# Mutational analysis of a minibinder against dynactin subunit 5

Target, dynactin subunit 5: MEMRDINYDRSEYVETASGNRVSRRTVLCGSQNIVLQGKVIIQSDAIIRGDLANVKTGRYCIISKEAVIRPPYKKFSKGVAFFPLTMGDHVYVGERSVVNAANIGSYVYIGRNVVLVMNFSNYISSISFNLINRVSF

Starting 85-residue minibinder: MSEEEELERLRALYEEEKARVEAFIEKNNLSEEKRRVMREMLEGYYEANSEYRTPESYEDMREFVKDMLEAAKDGKLKVVVAAEQ

In the starting model, binder residues 77–83 formed an extended segment whose backbone paired with target residues 107–111 on one side and 131–137 on the other. Binder helix 2 ran from target F137 past Y109 and I62 to Y13, while helix 3 faced target R21, K39, Y60 and H90.

All structures and outcomes here were computed rather than measured, and may not reflect real binding. Each binder mutant was compared with the baseline, the best design up to that point.

## 1. E63Q and A82L

E63 in helix 3 grazed target Y60, and A82 in the strand rested on target N130. The double mutant was predicted to bind more tightly than the starting design and became the baseline. Q63 packed against Y60, L82 reached target N113 and V114, and binder E33 gained a hydrogen bond to target N133. Closer packing probably helped, although neither mutation was tested alone.

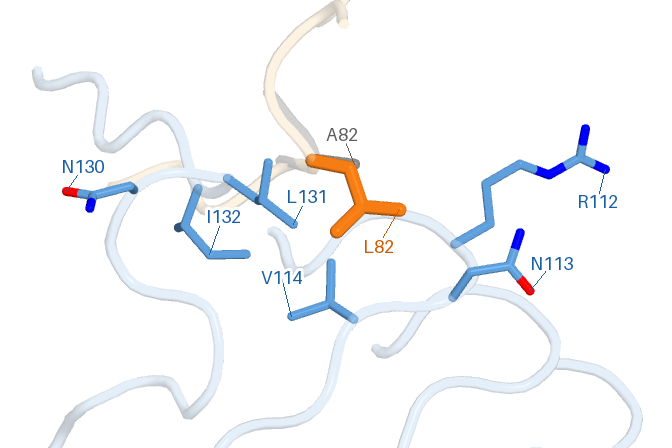
A82L near target N113, V114 and N130, with the old side chain gray, the new one orange and target residues blue. These views use one predicted model apiece and draw its polar contacts as dashes; the text follows the consensus of the predictions, so the two can differ.

## 2. V81E

Strand residue V81 lay against target Y109 and shared a backbone hydrogen bond with target N133. With V81E introduced, binding was expected to weaken, and valine was retained. E81 made only glancing contacts and lost the backbone bond, while binder E33 and K34 also lost interactions. A charged group probably disturbed the seating of the strand.

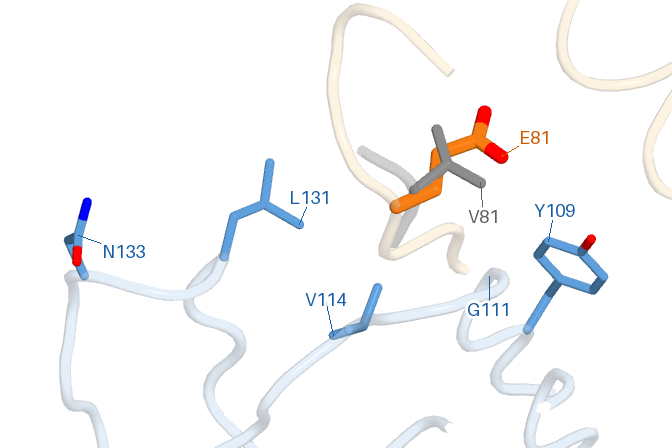
V81E with target Y109, G111, V114, L131 and N133.

## 3. E40Q

E40 in helix 2 formed a hydrogen bond with target Y109. The E40Q mutation compromised predicted affinity and was discarded. Q40 only brushed the tyrosine, suggesting that the carboxylate was the better hydrogen-bond acceptor.

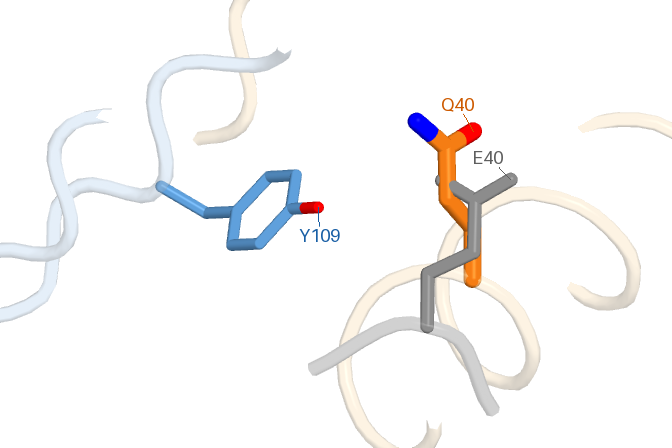
E40Q beside target Y109.

## 4. E33D and E43R

In helix 2, E33 hydrogen-bonded to target N133 and leaned on V135, whereas E43 scarcely reached target R4. Against the baseline, this pair was computed to be far worse and was dropped. Neither new residue held a stable contact. Binder K34 also lost target V135 and S136, and binder A72 lost F137. Shortening residue 33 may have loosened this patch, but E43R could also have contributed.

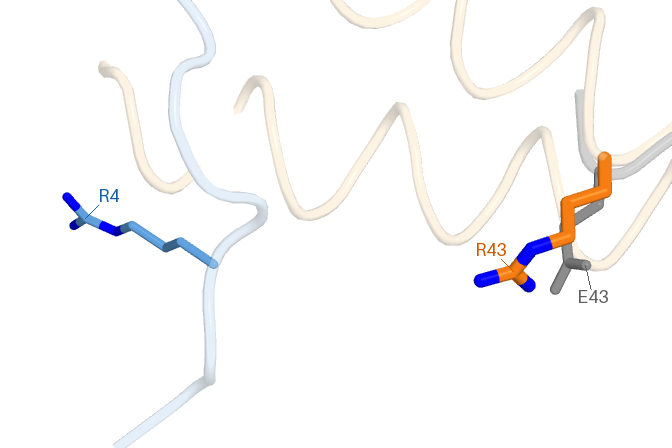
E43R beside target R4.

## 5. D67Q

D67 in helix 3 packed against and hydrogen-bonded to target H90. The D67Q complex was modelled as less tightly bound than the baseline, so aspartate stayed. Glutamine preserved both interactions, leaving the decline unexplained by contacts, although the histidine may have preferred a negatively charged partner.

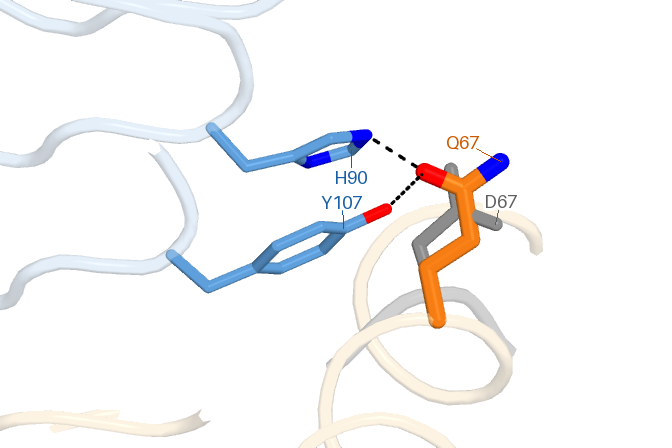
D67Q with target H90 and Y107.

## 6. L77M

L77, in the loop before the strand, met target F137 through packing and a backbone hydrogen bond. When L77M was introduced, predicted binding weakened, and the mutant was set aside. M77 kept both contacts, but binder E33 lost its bond to target N133. Branched leucine possibly fitted the ring better than flexible methionine.

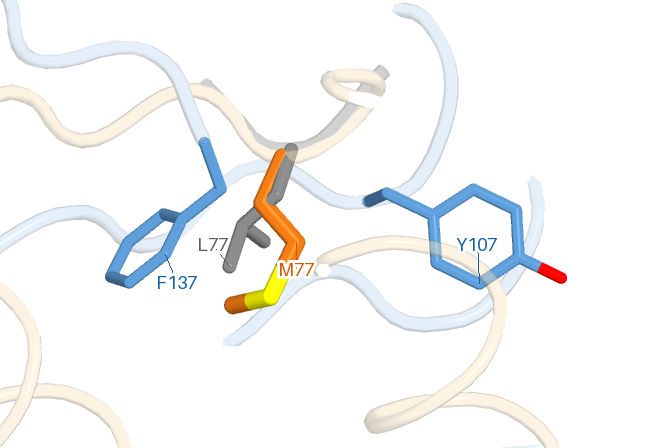
L77M with target Y107 and F137.

## 7. T54N and D60Y

Loop residue T54 lightly touched target E15 and R21, while D60 in helix 3 formed salt bridges with target R21 and K39. Together the mutations reduced predicted affinity and were rejected. N54 remained peripheral, and Y60 of the binder lay against K39 with neither bridge. Losing the charge was a plausible cause, though the mutations were not separated.

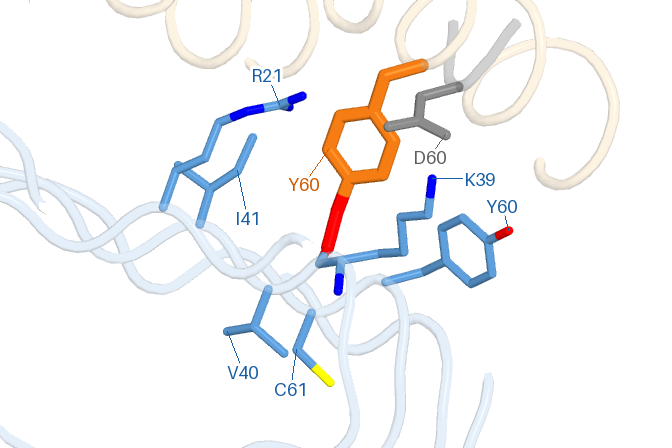
D60Y with target R21, K39, I41 and Y60.

## 8. E3Y and Y45D

E3 in helix 1 contacted target Y8, and Y45 in helix 2 covered target I62. The prediction for this mutant was far worse than for the baseline, which stood. Y3 only skimmed target I6, N7 and Y8, while D45 remained against I62. Placing a carboxylate on that hydrophobic side chain was probably costly, but the loss at position 3 may also have mattered.

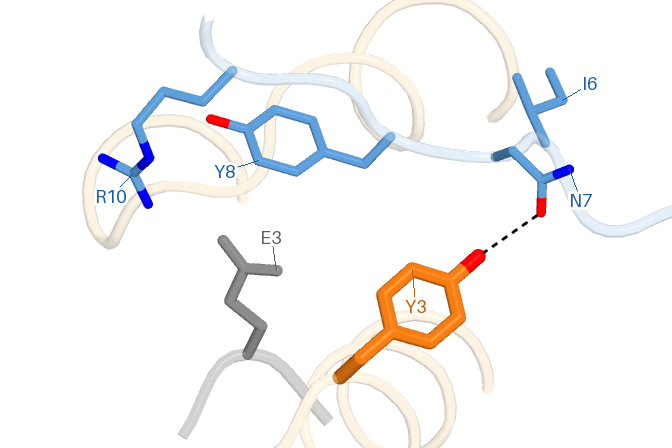
E3Y with target I6, N7, Y8 and R10.

## 9. S57T and D67K

In helix 3, S57 hydrogen-bonded to target R21, and D67 to target H90. The variant was predicted to bind less tightly and was not kept. Both hydrogen bonds disappeared, although K67 still lay against H90. A new salt bridge from binder E56 to target R10 apparently did not compensate.

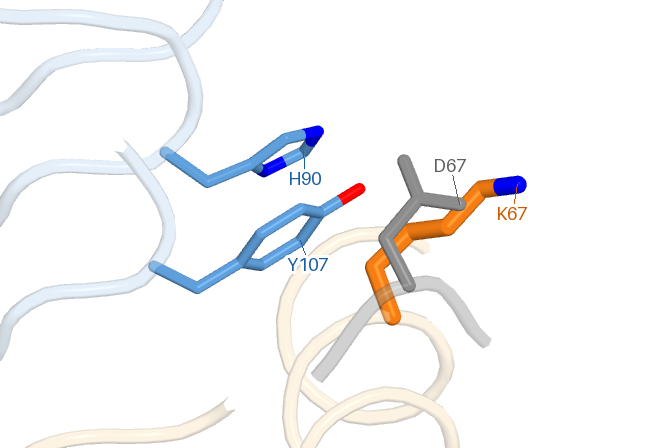
D67K with target H90 and Y107.

## 10. K34M

K34 in helix 2 lay across target V135 and F137 and hydrogen-bonded to the backbone of S136. With K34M in place, binding was expected to weaken sharply, so lysine stayed. M34 made no persistent contact, and binder V37, M38 and A72 all lost their packing on F137. The lysine's amino group, which methionine lacks, probably held the end of the target chain against these residues.

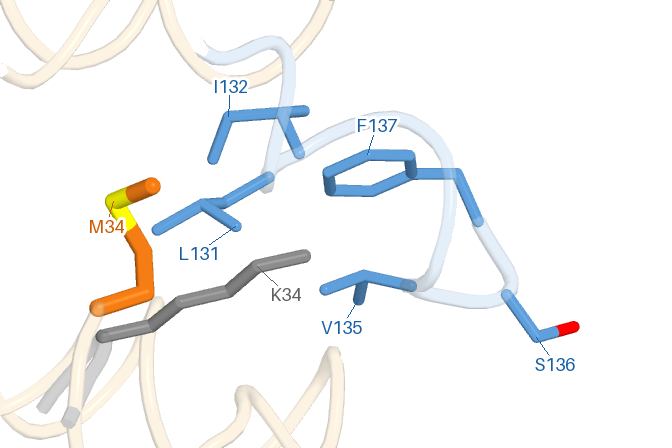
K34M with target V135, S136 and F137.

## 11. F64W

In the baseline, F64 of helix 3 made only marginal contact with target I62 and H90. The F64W mutation boosted predicted affinity and was carried forward. W64 packed against target Y60, I62 and H90, suggesting that the larger indole filled space the phenyl ring had left open.

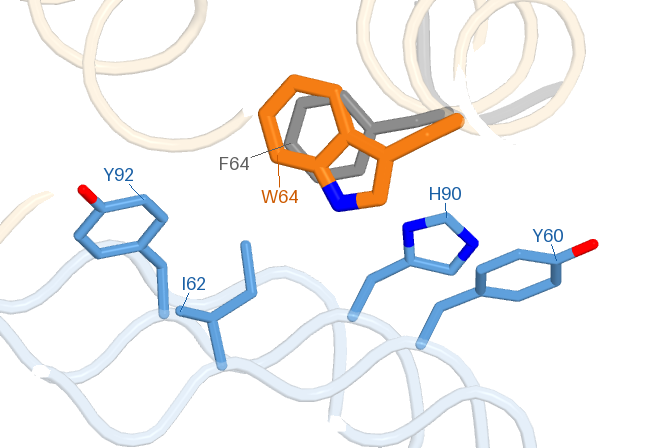
F64W with target Y60, I62, H90 and Y92.

## 12. Y52S

Y52, at the end of helix 2, touched target R10, Y13, E15 and R21, and its backbone hydrogen-bonded to R21. Y52S was computed to be better than the baseline and replaced it. Serine kept the backbone bond and the packing on Y13 and R21, and added a side-chain hydrogen bond to R21. Binder T54 also settled against this arginine. These gains apparently outweighed the losses, which included a salt bridge from binder E51 to target K65.

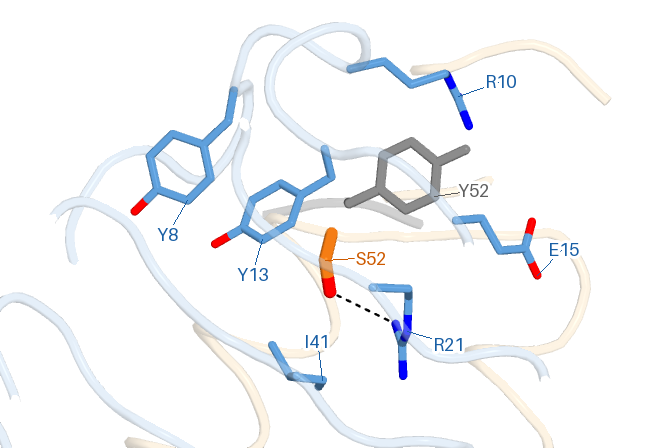
Y52S with target R10, Y13, E15 and R21.

## 13. D60Q

Binder D60 still bridged target R21 and K39. The D60Q complex was predicted to be less tightly bound, and aspartate was retained. Q60 hydrogen-bonded to R21 and rested on K39, but could form neither salt bridge. As in the mutant containing D60Y, a neutral residue seemed a poorer match for two positive charges.

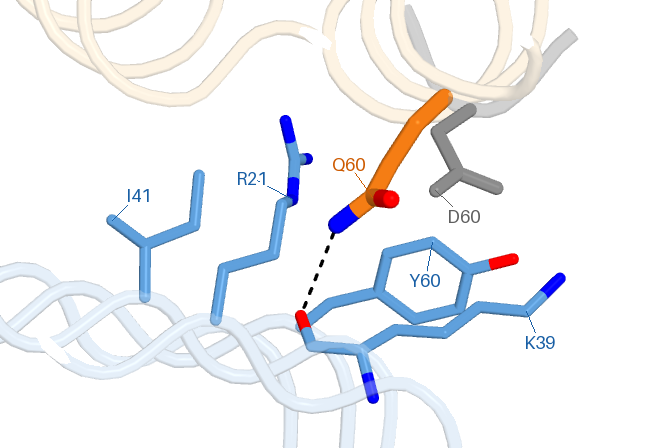
D60Q with target R21, K39, I41 and Y60.

## 14. S52N

Binder S52 contacted target Y13 and bonded to R21 through both backbone and side chain. Introducing S52N greatly weakened modelled binding, so serine remained. N52 still touched R21 but lost Y13 and both bonds. Since the bulkier tyrosine had kept the backbone bond, asparagine's geometry was a likelier cause than size alone.

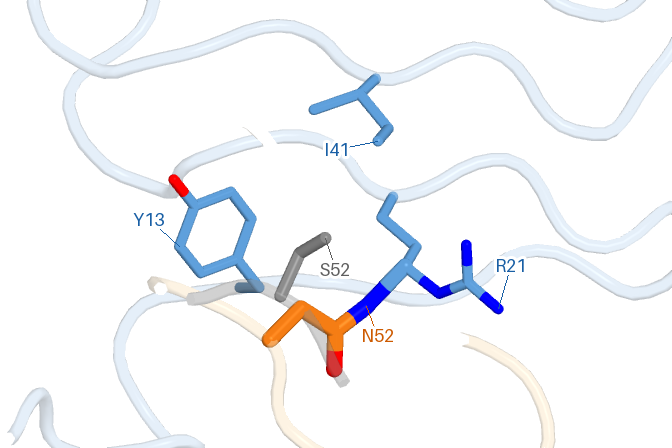
S52N with target Y13, R21 and I41.

## 15. E51Q and V80Q

E51 in helix 2 packed against target Y8 and Y13 and hydrogen-bonded to Y13 and Q43. Strand residue V80 touched target I132 and paired with the backbone of Y109 and G111. The mutations spared predicted affinity but were not adopted. Q51 exchanged its contacts for target I6, while Q80 kept the backbone pairing, touched target I110 and hydrogen-bonded to S126. Gains and losses may have cancelled.

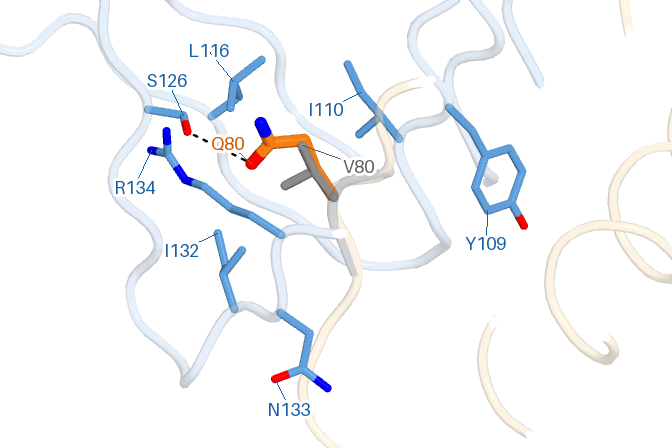
V80Q with target Y109, I110, S126 and I132.

## 16. L82N

L82 in the strand lay against target N113, V114 and N130. In the prediction, L82N was roughly equivalent to the baseline, which was kept. N82 hydrogen-bonded to the backbone of target R112 and N113, so polar contacts could apparently substitute for packing here.

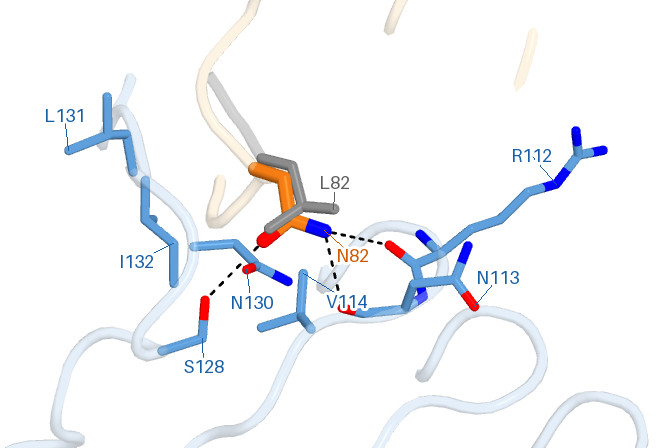
L82N with target R112, N113, V114 and N130.

## 17. D60E

D60E lengthened the acidic side chain that bridged target R21 and K39. The variant was predicted to bind about as tightly as the baseline and was not carried forward. E60 kept the R21 bridge but merely packed against K39. Alongside D60Q, this suggested that negative charge mattered more than exact length.

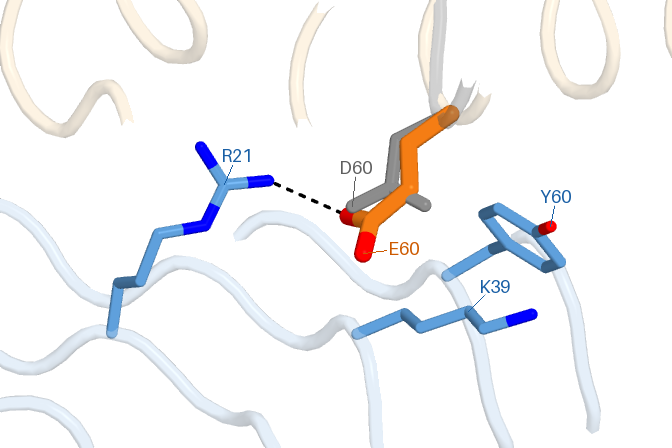
D60E with target R21, K39 and Y60.

## 18. A83H

A83, just beyond the strand, touched target L131 and paired with its backbone. With A83H introduced, binding was expected to stay about the same, and alanine remained. H83 preserved these contacts and added packing and a hydrogen bond with target N133. Why the additions brought no gain was unclear from the contacts.

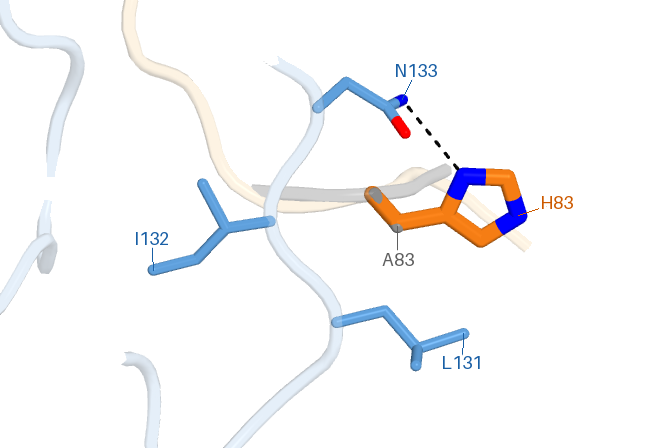
A83H with target L131, I132 and N133.

## 19. E56D

E56 in helix 3 sat near the like charge of target E15. The E56D mutation left predicted affinity essentially unchanged and was not adopted. D56 remained close to E15, so any repulsion presumably persisted.

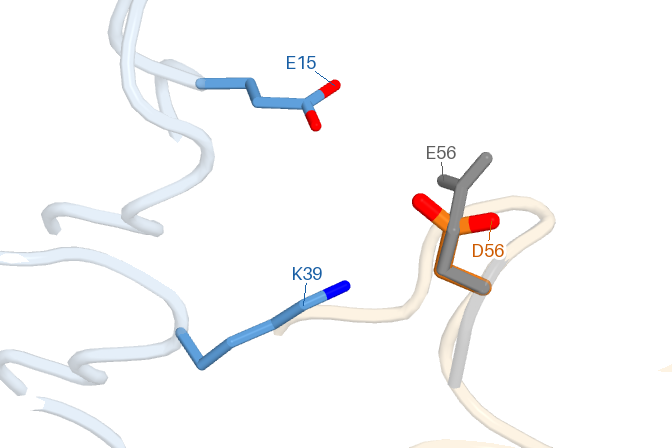
E56D with target E15 and K39.

## Final design and interface preferences

The best design was mutant 12, which carried Y52S, E63Q, F64W and A82L. It was predicted to be far better than the starting binder, and its interface was modelled with confidence.

Final sequence: MSEEEELERLRALYEEEKARVEAFIEKNNLSEEKRRVMREMLEGYYEANSESRTPESYEDMRQWVKDMLEAAKDGKLKVVVLAEQ

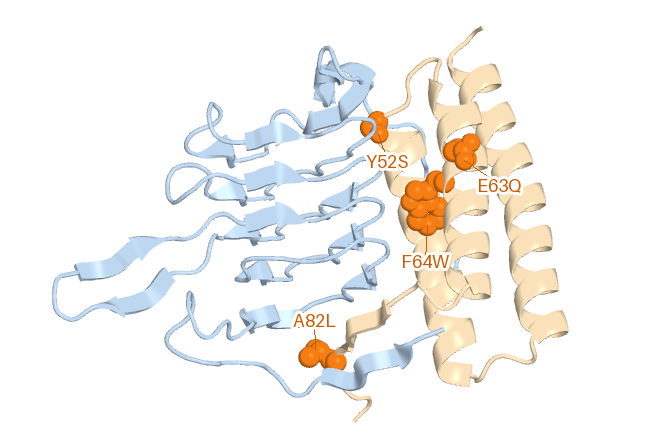
The final complex, with the target pale blue, the binder pale orange and side chains differing from the start as orange spheres.

The predictions favored a binder whose residues 77–83 paired with the target backbone, with leucine at 77 and valine at 81. Positions 82 and 83 accepted polar side chains, as did 80 in a double mutant. Nearby, binder K34 appeared to secure target V135–F137, and E40 suited target Y109.

On helix 3, the models preferred tryptophan at 64 against target Y60, I62 and H90, aspartate at 67 beside H90, and either acidic residue at 60 facing target R21 and K39. Serines at binder positions 52 and 57 supplied further hydrogen bonds to R21.

The predictions disfavored neutralizing binder positions 40, 60 or 67, and placing glutamate at 81, asparagine at 52, or methionine at 34 or 77. Double mutants also argued, less directly, for keeping glutamate at 33 and an aromatic residue at 45 over target I62.